Researcher: The surface this nanobody covers is a mostly helical patch on a Bacillota protein containing a cation efflux protein cytoplasmic domain.

The target sequence is: MDPIITDDEEVNRLKKMTEEIVTNIDQRFTIHDFRIVKGETHTNLIFDVVVPAELDVPATKLIHRIEKAIKAEDPNYYPVITVDKNYVSTCINETI

The starting nanobody is: QVQLVESGGGLVQAGGSLRLSCAASRRELRIFDMAWFRQAPGKEREFVAKIKLFLGGTTYGDSVKGRFTISRDNAEYLVYLQMDSLKPEDTAVYYCAAANLPNDGIEEEDFDYWGQGTQVTVSS

Predicted structure:
Amino acid sequence: MDPIITDDEEVNRLKKMTEEIVTNIDQRFTIHDFRIVKGETHTNLIFDVVVPAELDVPATKLIHRIEKAIKAEDPNYYPVITVDKNYVSTCINETI
Amino acid sequence: QVQLVESGGGLVQAGGSLRLSCAASRRELRIFDMAWFRQAPGKEREFVAKIKLFLGGTTYGDSVKGRFTISRDNAEYLVYLQMDSLKPEDTAVYYCAAANLPNDGIEEEDFDYWGQGTQVTVSS
Repeated sequence: MDPIITDDEEVNRLKKMTEEIVTNIDQRFTIHDFRIVKGETHTNLIFDVVVPAELDVPATKLIHRIEKAIKAEDPNYYPVITVDKNYVSTCINETI
Repeated sequence: QVQLVESGGGLVQAGGSLRLSCAASRRELRIFDMAWFRQAPGKEREFVAKIKLFLGGTTYGDSVKGRFTISRDNAEYLVYLQMDSLKPEDTAVYYCAAANLPNDGIEEEDFDYWGQGTQVTVSS
């Protein structure tokens, strides 16, 4: 049984939109844990963006770029974004 | 890369109608916005119309509002500009443009890809 049957098509549409925005910025970026929370006047789009650790892009700048793109599609969408860095081997710092 | 190909230009008498088409490649990047610009001889390139391909919103330049209609194919690979009540002032090369991120802009720098243009000539 799907827990969000009434919103399933809308969630998938918005997830696809967000994935395409993020990958158009950089094809190495991915999104995770995408969900929406609908309010009376706006809809929150909540997700994580995972960025390769070697990229030197401040998280605040990336978040603003994604927010601007989502808002340009529809100003009623309010993105809530967490940026995670993928270190691949986060437990291995260095040998020396 | 995205490639844009315009078609449908030609010679038409004032008061007439013409429909332009723009085909975009569909395989490498999602295109979010497509637009038409035009450039008359000796003038700067002018915004004509924009359509948001994902959600469908449209924007028009003041000089064409009410006479021109931008639309899209359901497959999201073709965009049309229906031009009605044409005037000699509409004579220009019409360019298709596209952006790979949504934005609210209508300036040339807001678009990432450009076609080669198609000539529209409106005789009096």

Modeller: Every structure and binding outcome here comes from computation, not measurement. The target offers hydrophobic M17, I21, I25, A69 and A72 alongside polar R13, E20, N24 and E73. All mutations are in the binder, and each candidate is compared with the parent sequence, the best design so far.

Researcher: Which way, if any, would P102V in CDR3 move binding?

Modeller: Sharply downward, in the prediction. The proline nestles against target I21, A69, A72 and E73, whereas valine leaves no reliable binding pose. The ring may supply both fit and loop rigidity.

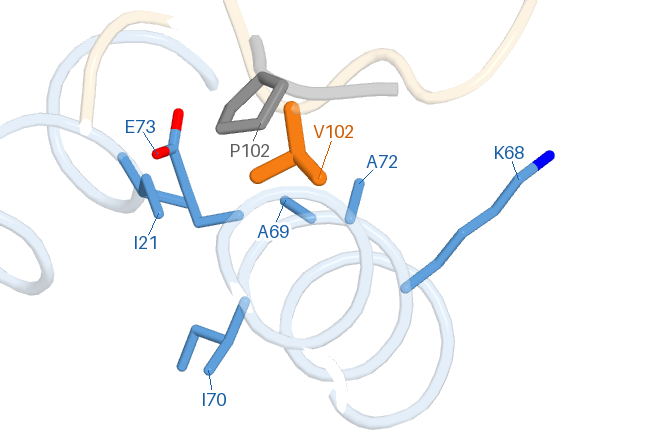
P102V overlaid on the parent pose near target I21, A69, A72 and E73, with the old side chain gray, the new orange and target residues blue. Throughout, dashed lines are the polar contacts of just the one model drawn; some don't hold up in repeat predictions, and the text doesn't count them.

Researcher: Is F32L in CDR1 better, worse or a tie?

Modeller: Predicted to be far worse. Phenylalanine lies against target E20 and I21. Leucine is also hydrophobic, yet the binder cannot be placed with confidence.

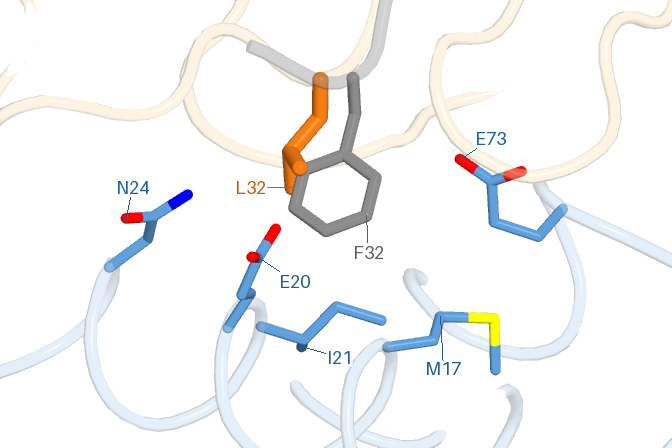
F32L beside target E20 and I21.

Researcher: Would R30T+F32V impair recognition?

Modeller: Yes, severely, as modelled. Binder R30, also in CDR1, forms a salt bridge with target E20 and a backbone hydrogen bond to N24. Replacing it along with F32 leaves the pose uncertain, and the blame cannot be divided.

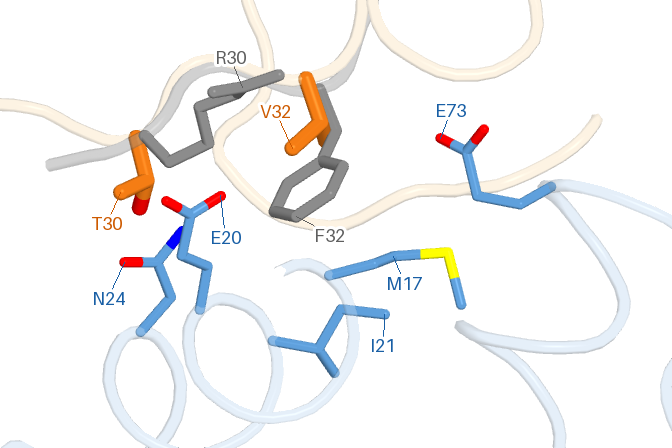
R30T+F32V overlaid near target E20, I21 and N24.

Researcher: Where would F54D in CDR2 take binding?

Modeller: Far lower, by the prediction. The ring rests on target R13 and M17, and aspartate yields no dependable pose. A short, charged side chain probably covers methionine poorly, even with arginine nearby.

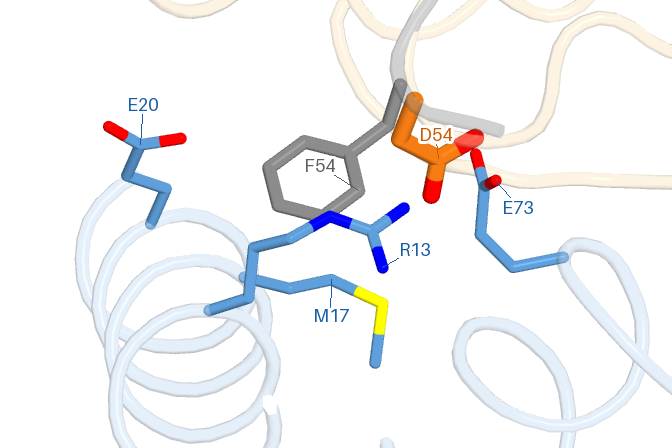
F54D overlaid near target R13 and M17.

Researcher: How would you tag N103L in CDR3?

Modeller: Much worse, as computed. Asparagine only grazes target A72, yet leucine unsettles the docking. That faint contact doesn't explain the loss.

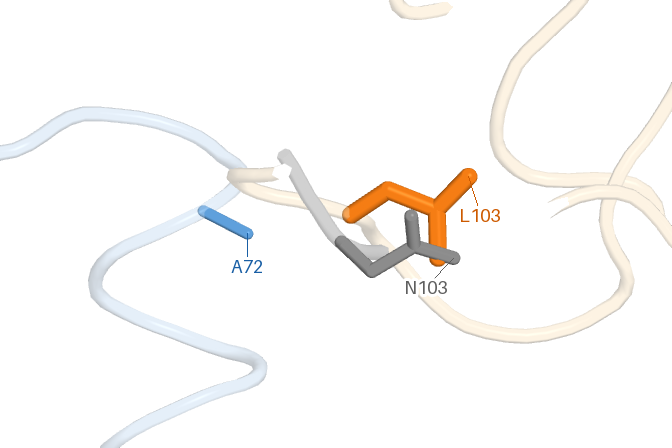
N103L beside target A72.

Researcher: F32L+L55H would weaken recognition. True?

Modeller: True, the predicted loss is large. Binder L55 in CDR2 leans on target E73, and F32 on E20 and I21, but this candidate has no clear placement. F32L is damaging alone, so histidine's effect is unknown.

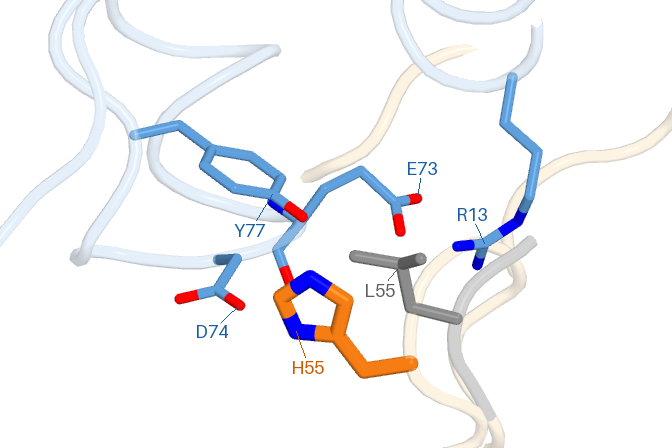
L55H overlaid near target E73 and Y77.

Researcher: In what direction would F32L+F54P shift binding?

Modeller: Steeply down, in the model. The rings covering target E20, I21, R13 and M17 are gone, and no convincing pose emerges. Proline might distort CDR2, but F32L could suffice.

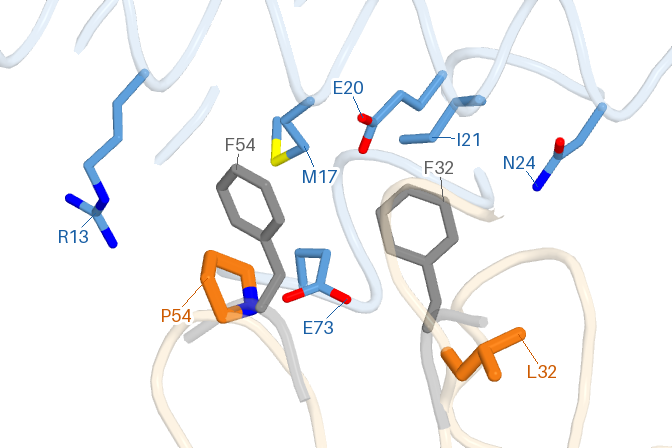
F32L+F54P overlaid near target R13, M17, E20 and I21.

Researcher: Better, worse or level for F54H+L55E?

Modeller: Far worse is the prediction. Packing against target R13, M17 and E73 gives way to an unresolved pose. Histidine is more polar than phenylalanine, and glutamate could repel E73, though neither effect is isolated.

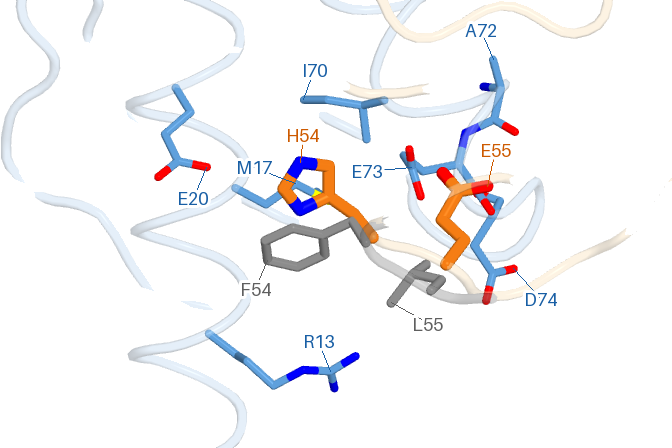
F54H+L55E overlaid near target R13, M17 and E73.

Researcher: Is it true that K52F in CDR2 would hurt recognition?

Modeller: Yes, predicted binding is weaker. Lysine hydrogen-bonds to the backbone of target A72, while phenylalanine presses against A72 and E73. Binder L55 gains contact with target Y77, but binder D104 loses its contact with A72. The added packing apparently cannot repay those losses.

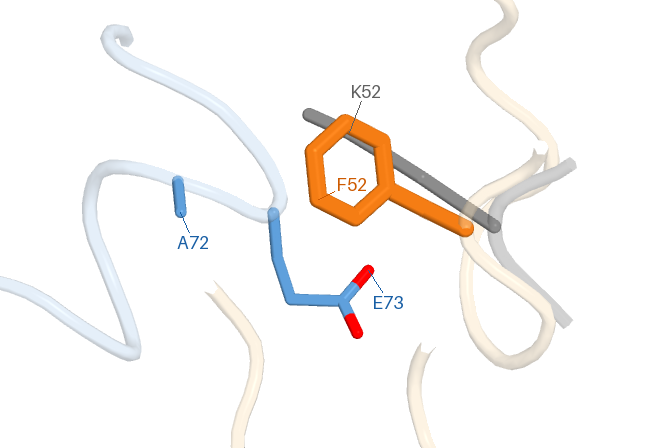
K52F beside target A72 and E73.

Researcher: Would P102A move binding up or down?

Modeller: A long way down, as modelled. With alanine replacing the ring among target I21, A69, A72 and E73, no trustworthy pose remains. Valine also fails, suggesting that proline's particular shape or stiffness matters.

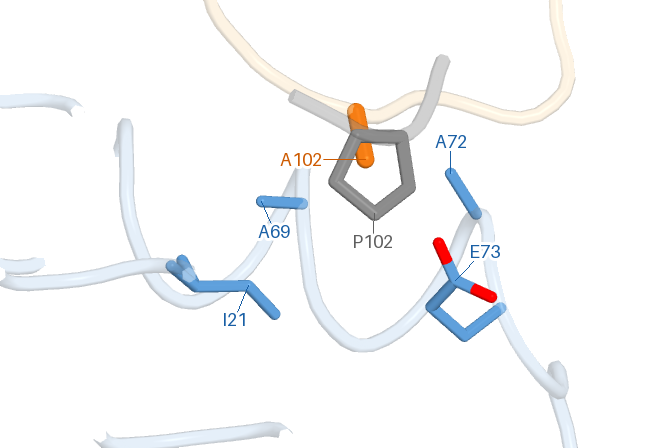
P102A beside target I21, A69, A72 and E73.

Researcher: What label fits F32L+L101R?

Modeller: Much worse, computationally. Binder L101 in CDR3 touches target I21 and I25, sharing I21 with F32, and the candidate's placement is unreliable. Arginine plausibly suits those isoleucines poorly, but F32L obscures its effect.

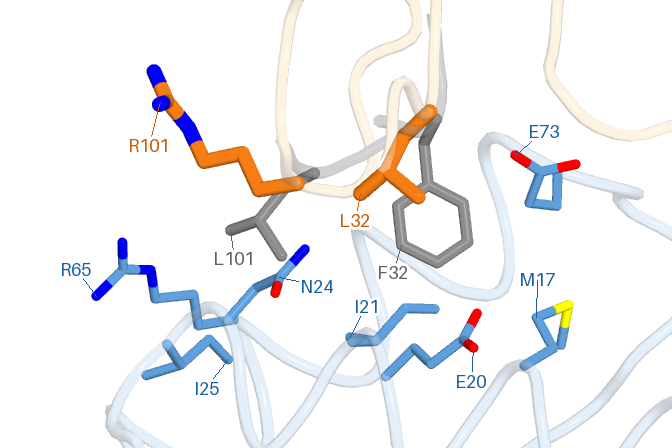
F32L+L101R overlaid near target E20, I21 and I25.

Researcher: F32A would impair recognition. True?

Modeller: Not true; predicted recognition stays about steady, and the parent sequence is kept. Alanine loses the packing on target E20 and I21, but binder F54 now reaches E20 and E73, and binder K52 rests against E73. These contacts may compensate, though they don't explain why leucine fares so much worse.

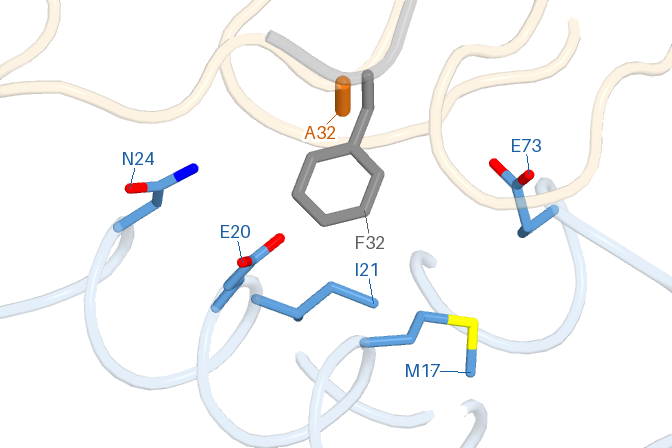
F32A beside target E20, I21 and E73.

Researcher: Which way would N103Y send binding?

Modeller: Strongly downward, by the model. A light brush with target A72 gives way to an uncertain pose. As with leucine, the loop may not accommodate a bulkier, more hydrophobic residue.

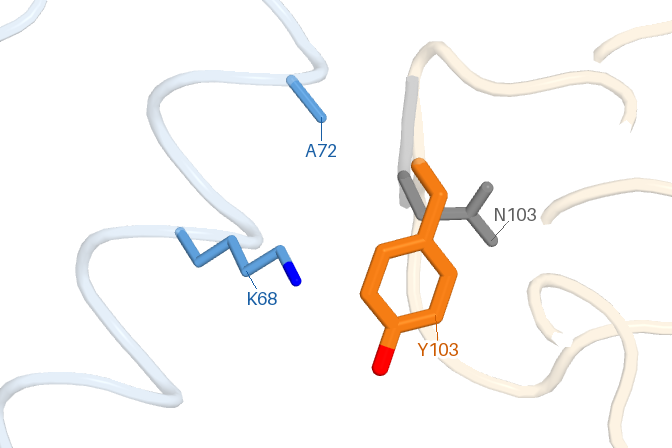
N103Y beside target K68 and A72.

Researcher: Is L55N better, worse or tied?

Modeller: Better in the prediction, so it joins the parent sequence. Where leucine lies against target E73, asparagine hydrogen-bonds to that residue's backbone. Binder F54 adds a backbone hydrogen bond to target R13 and packing against E73, while binder R30 no longer sits near the like-charged target K16. A neutral amide seems to suit this polar spot.

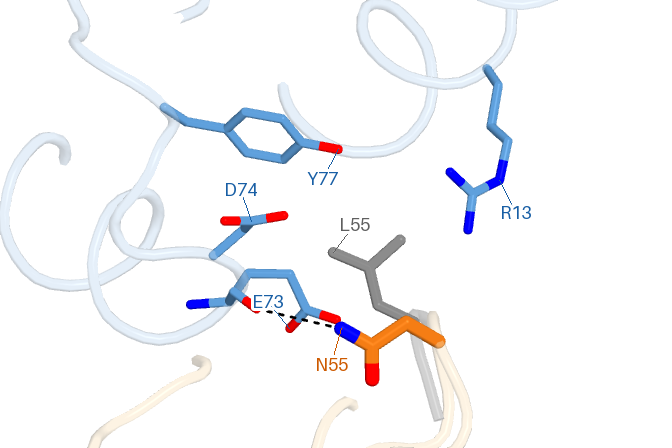
L55N beside target R13, E73, D74 and Y77.

Researcher: Would recognition suffer with P102K+D104W?

Modeller: Yes, heavily, as computed. Both original CDR3 residues touch target A72, with proline also covering I21, A69 and E73, and the larger replacements give no credible pose. Losing proline may be enough, so tryptophan cannot be judged.

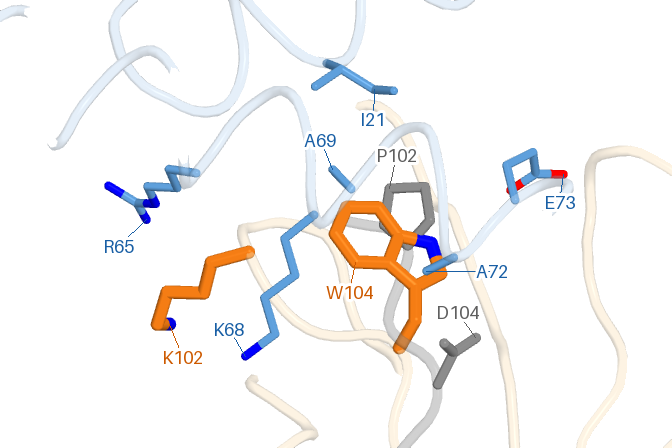
P102K+D104W overlaid near target I21, A69, A72 and E73.

Researcher: Where would K52T move binding?

Modeller: Far downward, the model says. In this parent sequence, lysine hydrogen-bonds to the backbones of target A72 and E73; with threonine, the docking is doubtful. Together with K52F, this suggests that lysine's reach and charged tip matter.

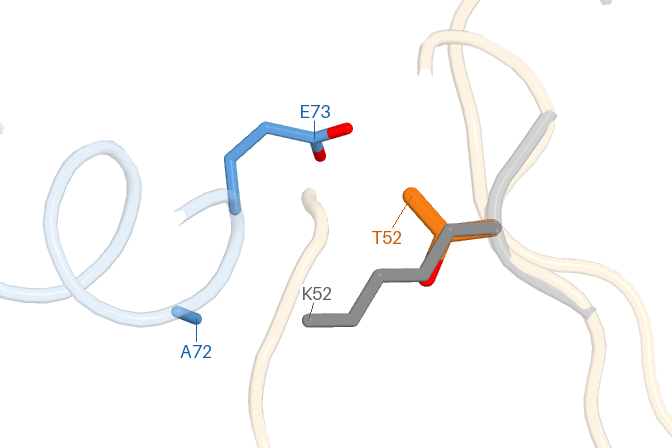
K52T overlaid near target A72 and E73.

Researcher: How does F32L rate with L55N in place?

Modeller: Again predicted far worse. The parent's ring still meets target E20 and I21, and leucine again leaves no settled pose. L55N does not rescue it.

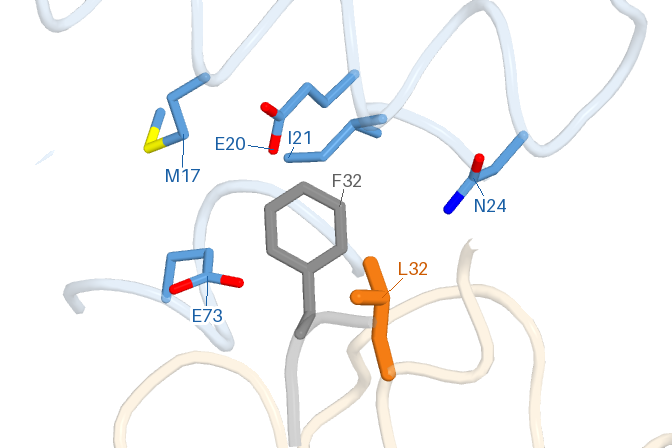
F32L near target M17, E20, I21 and N24.

Researcher: R30K+N103T would impair recognition. True?

Modeller: Not true; recognition is expected to improve, and both mutations are kept. Binder K30 retains the packing against target E20 and the backbone hydrogen bond to N24, but loses the salt bridge. Binder T103, like asparagine, only skims target A72, and binder N55 loses its hydrogen bond to target E73. The contacts don't explain the gain, and neither mutation can be credited alone.

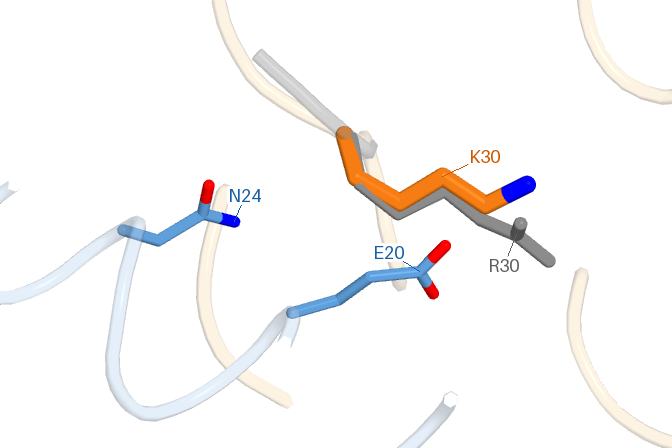
R30K beside target E20 and N24.

Researcher: Which design is best overall?

Modeller: R30K+L55N+N103T, predicted to bind far better than the start, with moderate confidence in its interface.

Its sequence is: QVQLVESGGGLVQAGGSLRLSCAASRRELKIFDMAWFRQAPGKEREFVAKIKLFNGGTTYGDSVKGRFTISRDNAEYLVYLQMDSLKPEDTAVYYCAAANLPTDGIEEEDFDYWGQGTQVTVSS

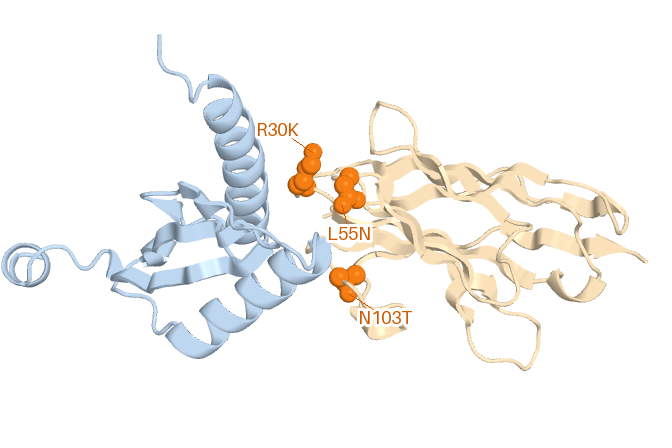
The whole complex, with the target pale blue, the binder pale orange and the R30K+L55N+N103T side chains as orange spheres.

Researcher: What does this target want from a binder?

Modeller: The predictions favor hydrophobic cover for its helices: binder P102 against target I21, A69, A72 and E73, binder L101 against I21, I25 and R65, and binder F54 against R13, M17 and E73. Binder F32 covers target E20 and I21, although alanine does about as well in the starting design.

Around these, they favor lysine at binder position 52 to reach the backbone of target A72, neutral asparagine at 55, and K30 paired with T103. Binder K30 and N100 hold target N24 through backbone hydrogen bonds.

In the binder, they argue against replacing P102 or K52, and against aspartate at 54, leucine at 32, and leucine or tyrosine at 103.